# Fitting a minibinder to an SRPBCC family protein

The target is an SRPBCC family protein from Nitrososphaerota, or possibly one domain of it.

Target sequence: MLISEKITINASSDDVWNHLQSLQGAEQYMPVVTKSEVKGTGLGTTRTCDVQMGDQSFQLMETLVKLDDSQKSLTIAIDNAPPPMKGLLIDFSILGDDSSSELQVSTQSEQTPENVKMIEGILNMICSGLKQFHEK

Starting 77-residue minibinder: PVPYSKEELRLHLETLVQFFIILTGGEFDFDDDDDDDSPDARRFDRLFDQLYEMFAEMNGGDVAEEFAAARRLFRRA

Backbone model:
Amino acid sequence: MLISEKITINASSDDVWNHLQSLQGAEQYMPVVTKSEVKGTGLGTTRTCDVQMGDQSFQLMETLVKLDDSQKSLTIAIDNAPPPMKGLLIDFSILGDDSSSELQVSTQSEQTPENVKMIEGILNMICSGLKQFHEK
Amino acid sequence: PVPYSKEELRLHLETLVQFFIILTGGEFDFDDDDDDDSPDARRFDRLFDQLYEMFAEMNGGDVAEEFAAARRLFRRA
């Protein structure tokens, strides 16, 4: 089943795309990410995110497994994370122009209703965080 | 950057609290309605203090109303 969130960002689609594809700065737009580290550029780039939630901490490990500059789309594989996130392929796509972007973040997965709600919330958090970061 | 809306803050708080519950292996008793000083209540308060400080900084302003509403909601559920 498709789990998808979409948001309008009143900012340049090239700016949002260049930030997103770099995988840099996740701690600047994702709540509870305290540090992120990126190794590489382009296809095969990996990102490690440190997450702190009260007395709980974990590390998120991600790989850029699909990248299409012309369509402004990419896919991140969640190599390591707590359930239900581990093993997901998260698809990002951006449409827009120099003043406005439509960001879509989605995954194709079979999940329990509870896990669908959690994944929807996390995808929405990604969308909202990027909107907050890029708008002036 | 722009601040999160009140609706966004509530949704994010709900998501993060539920994810915290998963991280504890489901052993967290959120509905302890007989003791605000229990160990689980203190763990929840520490999480909420962290989230309050973080979102206040990210929003560049006061988020107390949204947090009070979220705290009340989770203490009832």

The target's site combines hydrophobic residues, including Pro31, Val32, Met53, Phe58, Met118 and Met125, with polar ones such as Asp55, Ser128 and Gln132. The binder meets it with two helices and an N-terminal loop.

All structures and binding effects here are computed and would need confirming by experiment. Each variant is built on the incumbent, the best design so far.

## The first helix and its neighbors

Is P1S+F20Y+I22Q predicted to be better than the start, worse, or tied? Better. Binder Tyr20 keeps phenylalanine's packing against target Met53 and Gln56 and adds a hydrogen bond to target Asp55. Binder Gln22 bonds to the backbone of target Pro83, which isoleucine only grazed, and binder Ser1 gains a backbone bond to target Glu135. Any of these polar contacts may help, and all three substitutions carry forward.

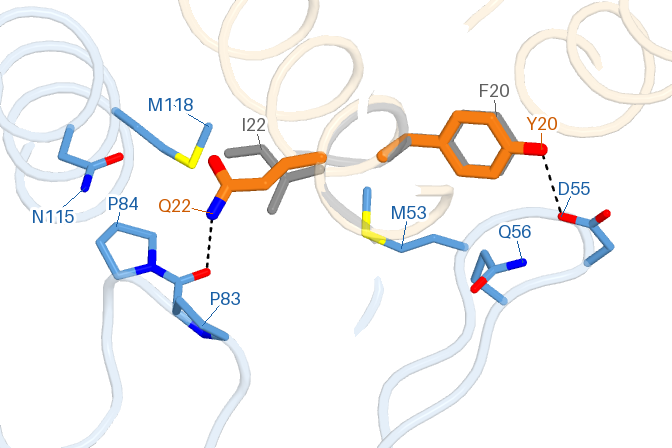
F20Y and I22Q, old side chains gray and new ones orange, with target Met53, Asp55 and Pro83 in blue. These views use one predicted model apiece and draw its polar contacts as dashes; the text goes by what most predictions agree on, which may be fewer bonds.

Is S1G+T15V+L16M+R46T predicted to bind worse than the incumbent? Yes, it is worse. Binder Val15 lacks threonine's contact with target Ile122, while binder Met16 reaches beyond leucine to target Pro31. No single substitution can be blamed.

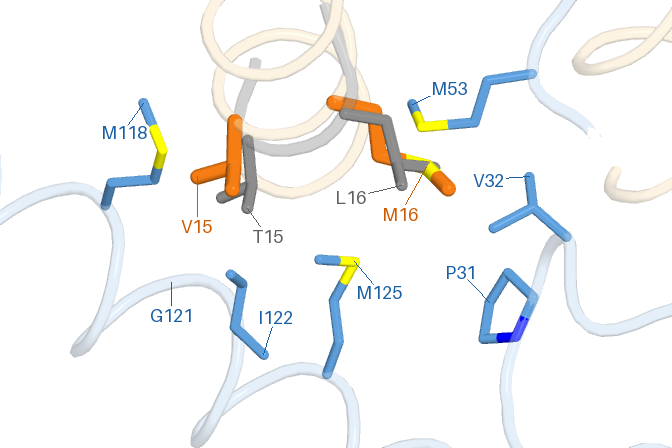
L16M and T15V near target Pro31, Ile122 and Met125.

Is E8Q expected to improve, impair or maintain binding? It likely maintains it, and a tie leaves the incumbent in place. Binder Gln8 only brushes target Ser128, suggesting that glutamate's hydrogen bond there is dispensable.

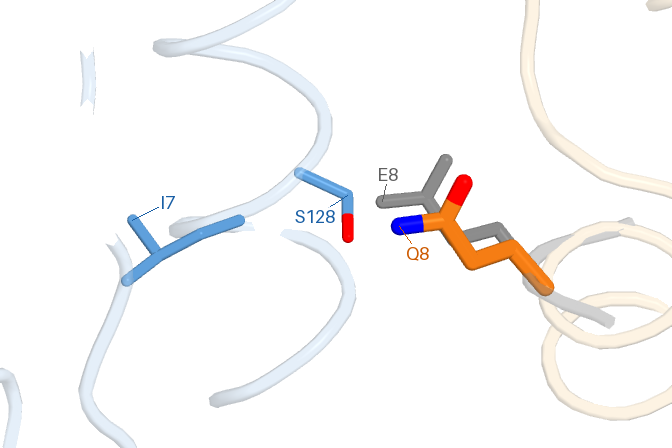
E8Q beside target Ile7 and Ser128.

Which way does predicted binding move with H12Y+L16R+Q50H? Sharply downward, and the variant cannot be placed reliably. Binder Leu16 had nestled among target Val32, Met53 and Met125, a plausibly hostile setting for charged arginine, though the other substitutions may contribute.

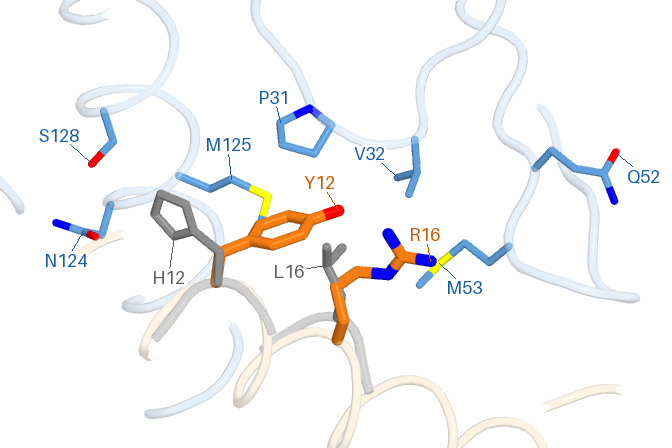
L16R and H12Y laid onto the earlier pose, near target Val32, Met53 and Met125.

Does L16F come out better, worse or tied in prediction? Far worse. Binder Phe16 keeps leucine's partners and adds target Pro31, so the ring may be too bulky for this hydrophobic patch. Touching more of the target need not mean fitting better.

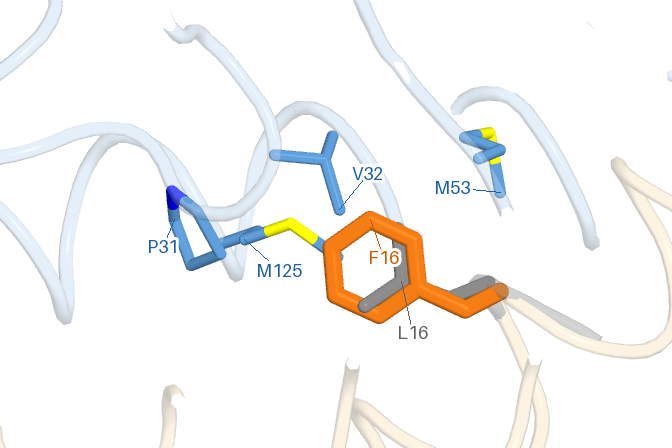
L16F among target Pro31, Val32, Met53 and Met125.

## The second helix and the N-terminal loop

Is V2E+L11F+R46I modelled as weaker than the incumbent? Yes. Binder Glu2 loses valine's packing against target Glu135 and its backbone pairing with target Gln132, although a hydrogen bond remains. New packing, from binder Phe11 to target Gly121 and binder Ile46 to target Gly54, does not rescue the combination.

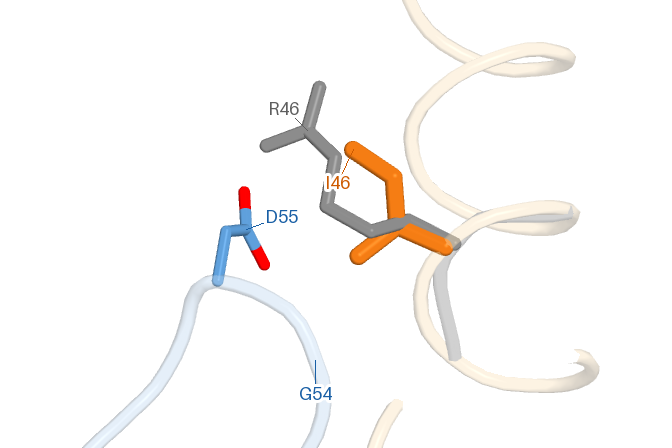
R46I beside target Gly54 and Asp55.

Should we expect E8R+R43M+R46K to improve, impair or maintain binding? It likely impairs it greatly. Binder Arg8 still bonds to target Ser128, but neutral binder Met43 cannot keep arginine's salt bridge with target Asp55. The combination does not show whether that loss is responsible.

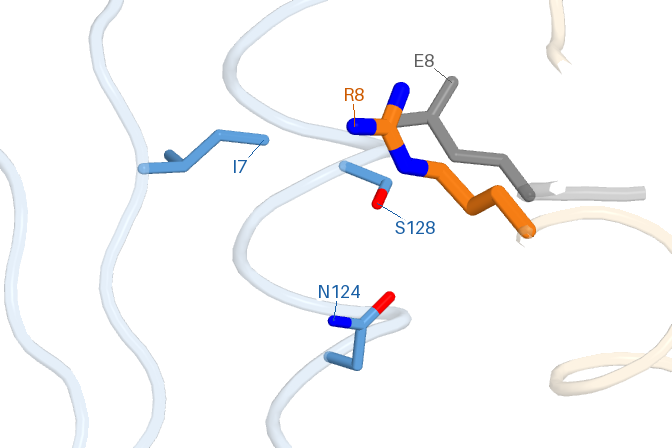
E8R near target Asn124 and Ser128.

In which direction, if any, does M58V shift predicted binding? Upward, and it carries forward. Both side chains merely graze target Gln132, but binder Val2 and Tyr4 now rest against that residue, and binder Ser1 against target Phe133. The shorter side chain may let the N-terminal loop settle.

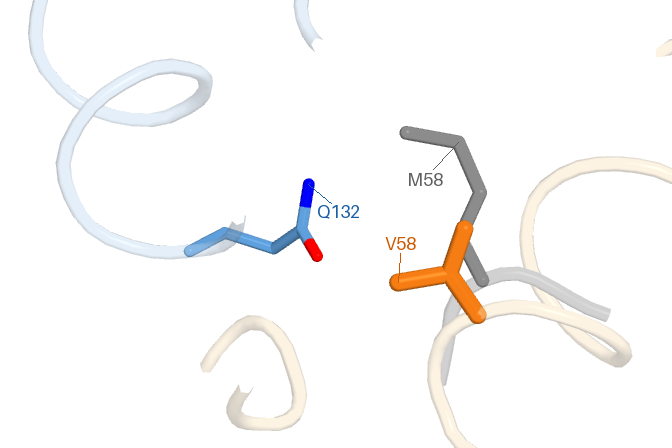
M58V beside target Gln132.

Better, worse or tied: what is predicted for S1P+E8Q+V58P? Worse. Binder positions 1 and 2 lose their backbone pairing with target Glu135 and Gln132. Since E8Q alone was neutral earlier, suspicion falls on the prolines, whose rings restrict the backbone.

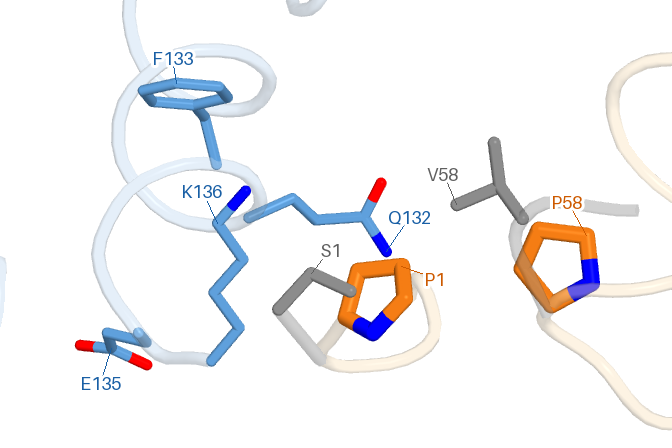
S1P and V58P near target Gln132, Phe133 and Glu135.

Is S1H+V2Y+Q50L+V58R expected to bind worse than the incumbent? Yes, far worse. Binder Leu50 cannot make glutamine's hydrogen bonds to the backbone of target Gln52 and Gly54, and the N-terminal backbone pairing is lost. These losses may outweigh binder Arg58's new bonds to the backbone of target Glu27 and Met30.

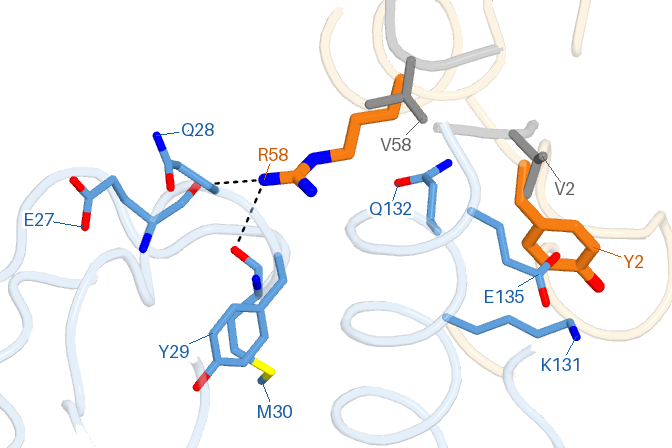
V2Y and V58R near target Glu27, Met30, Lys131 and Gln132.

## The helical face and its periphery

Would E8L+E14M+F19H+L47H improve, impair or maintain modelled binding? It likely impairs it severely, and no dependable pose emerges. Binder Phe19 and Leu47 had both covered target Met53, a job that may suit polar histidine poorly. E14M also removes the charge that paired with target Lys117.

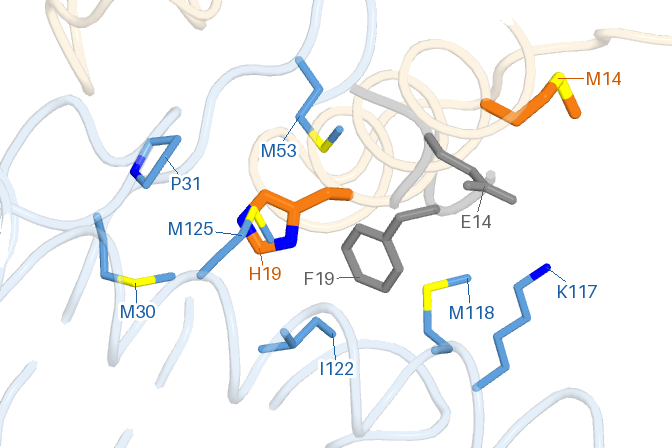
F19H and E14M laid onto the earlier pose, near target Met53, Lys117 and Met118.

Does L11N move predicted binding up or down? Neither. Binder Leu11 only skimmed target Asn124 and asparagine finds no lasting partner, so little seems to be lost.

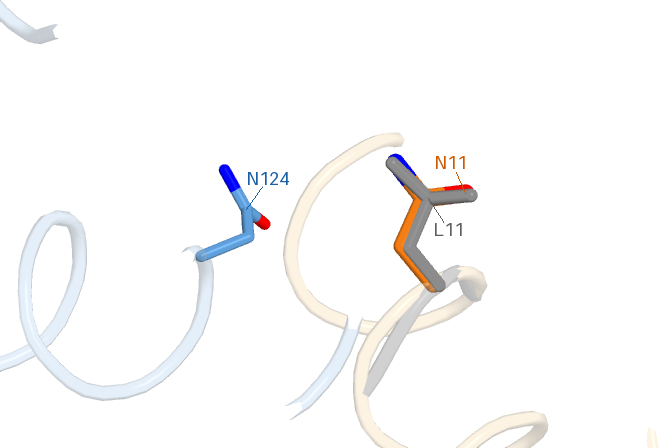
L11N beside target Asn124.

Is D31T computed to be better, worse or a tie? A tie. Neither aspartate nor threonine at this binder loop position steadily touches the target.

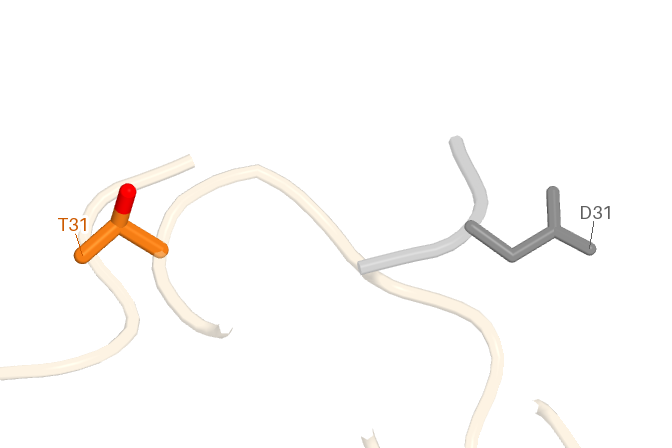
D31T, with the old binder laid onto the new pose and no target residue close enough to draw.

Does V17G+M54I+F55Y+A77Q bind worse than the incumbent in prediction? No, it is better, and all four substitutions carry forward. Binder Tyr55 keeps phenylalanine's contact with target Pro31, while binder Ile54 touches target Pro31 and Val32 less than methionine did. Binder positions 17 and 77 stay off the interface. Elsewhere, binder Gln18 gains packing against target Met118, and binder Glu14 loses its salt bridge. These contacts do not readily explain the gain.

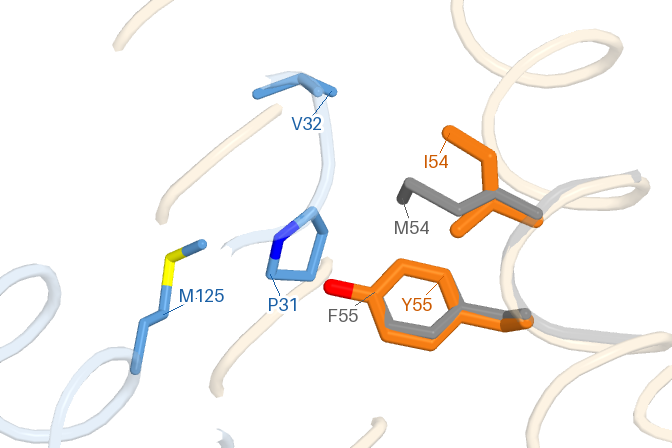
M54I and F55Y near target Pro31, Val32 and Met125.

Is Q18N predicted to improve, impair or maintain binding? It likely maintains it. The shorter binder Asn18 draws back from target Met118 while binder Glu14 regains its bridge to target Lys117; these changes may be minor or may cancel.

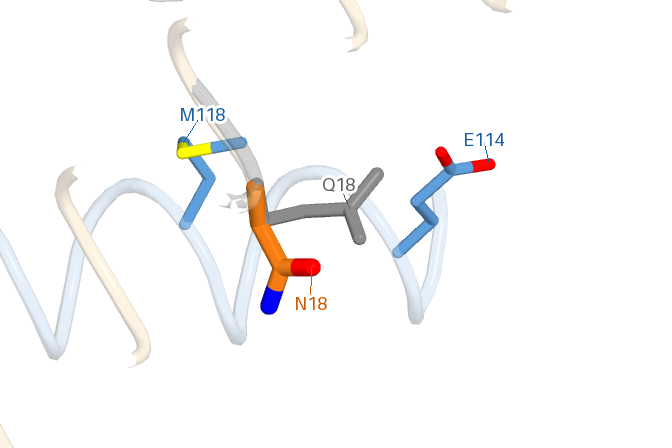
Q18N beside target Glu114 and Met118.

## Against the target's loops

Which direction does computed binding take with V2T+Q22D+L47Y? It stays about level. Binder Thr2 adds a backbone bond to target Glu135, binder Asp22 loses glutamine's bond to target Pro83, and binder Tyr47 covers target Met53 and Gly54 as leucine did. Gain and loss may offset each other.

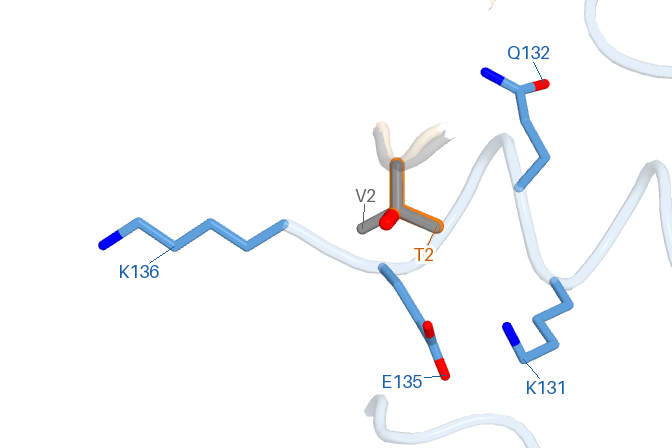
V2T near target Gln132 and Glu135.

Is the prediction for Y55K better, worse or tied? Worse. Binder Tyr55 lay against target Pro31, whereas lysine holds no steady contact, and the N-terminal backbone pairing also disappears. Aromatic rings pack well against proline, which may explain the preference.

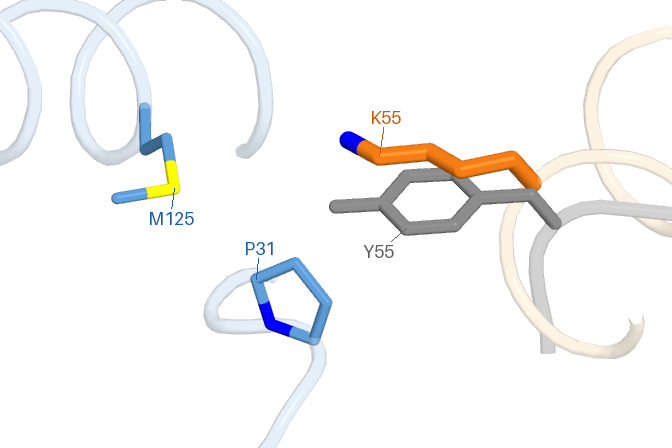
Y55K near target Pro31 and Met125.

Is F19Y predicted to be weaker than the incumbent? No, it is equivalent. Binder Tyr19 keeps the ring against target Met53, Phe58 and Met118, and trades packing against target Pro82 for hydrogen bonds to the backbone of target Pro82 and Pro83. Those bonds may just repay the cost of taking a hydroxyl out of water.

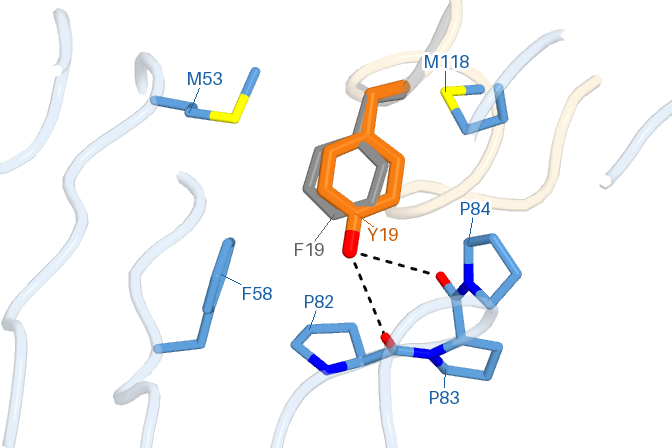
F19Y among target Met53, Phe58, Pro82, Pro83 and Met118.

Does R43H shift modelled binding in either direction? Not appreciably. Binder His43 rests against target Asp55 without arginine's salt bridge, while binder Arg46 gains contact with target Gly54 and Asp55. The bridge appears replaceable, so its loss alone is a doubtful explanation for E8R+R43M+R46K.

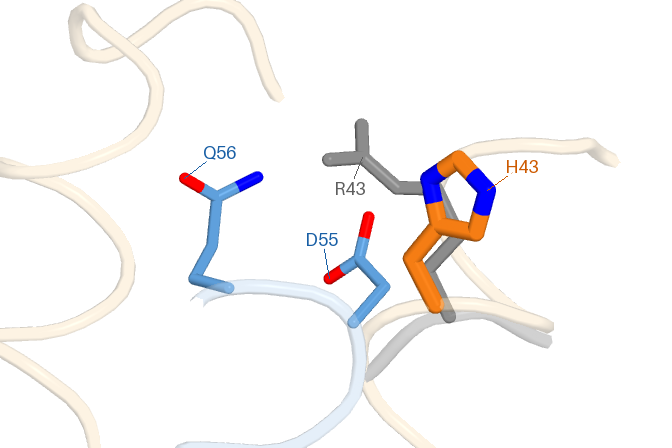
R43H beside target Asp55 and Gln56.

## The whole interface

The best design carries P1S+V17G+F20Y+I22Q+M54I+F55Y+M58V+A77Q and is predicted to bind far better than the start.

Final sequence: SVPYSKEELRLHLETLGQFYIQLTGGEFDFDDDDDDDSPDARRFDRLFDQLYEIYAEVNGGDVAEEFAAARRLFRRQ

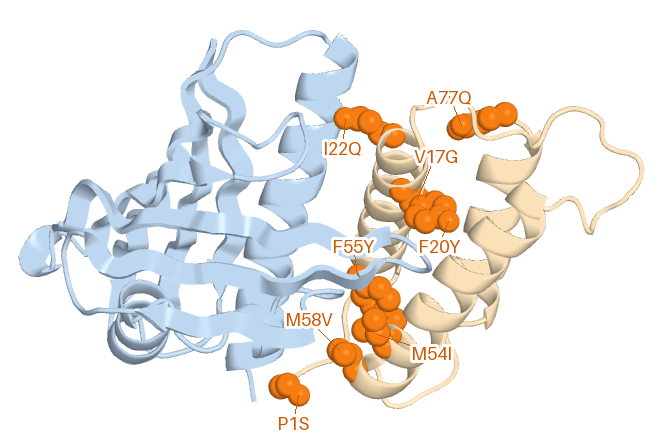
The final complex, target pale blue and binder pale orange, with side chains that differ from the start as orange spheres.

The predictions favor a hydrophobic center on the binder's first helix: leucine at 16 against target Met53 and Met125, and phenylalanine or tyrosine at 19 against target Phe58 and Met118. Nearby, binder Tyr20 and Gln22 offer hydrogen bonds to target Asp55 and Pro83, though their benefit appears only within a combination.

On the binder's second helix, they favor an aromatic ring at 55 against target Pro31, compact valine over methionine at 58, and probably glutamine at 50 to bond with the target's backbone. The N-terminal loop seems best paired with the backbone of target Gln132 and Glu135. Binder positions 8, 11, 18, 31 and 43 each tolerate the polar substitution tried alone.

The clearest things to avoid in the binder are phenylalanine at 16 and lysine at 55. Arginine at 16, histidine at 19 and 47, and proline at 1 and 58 are also suspect, on evidence from combinations only.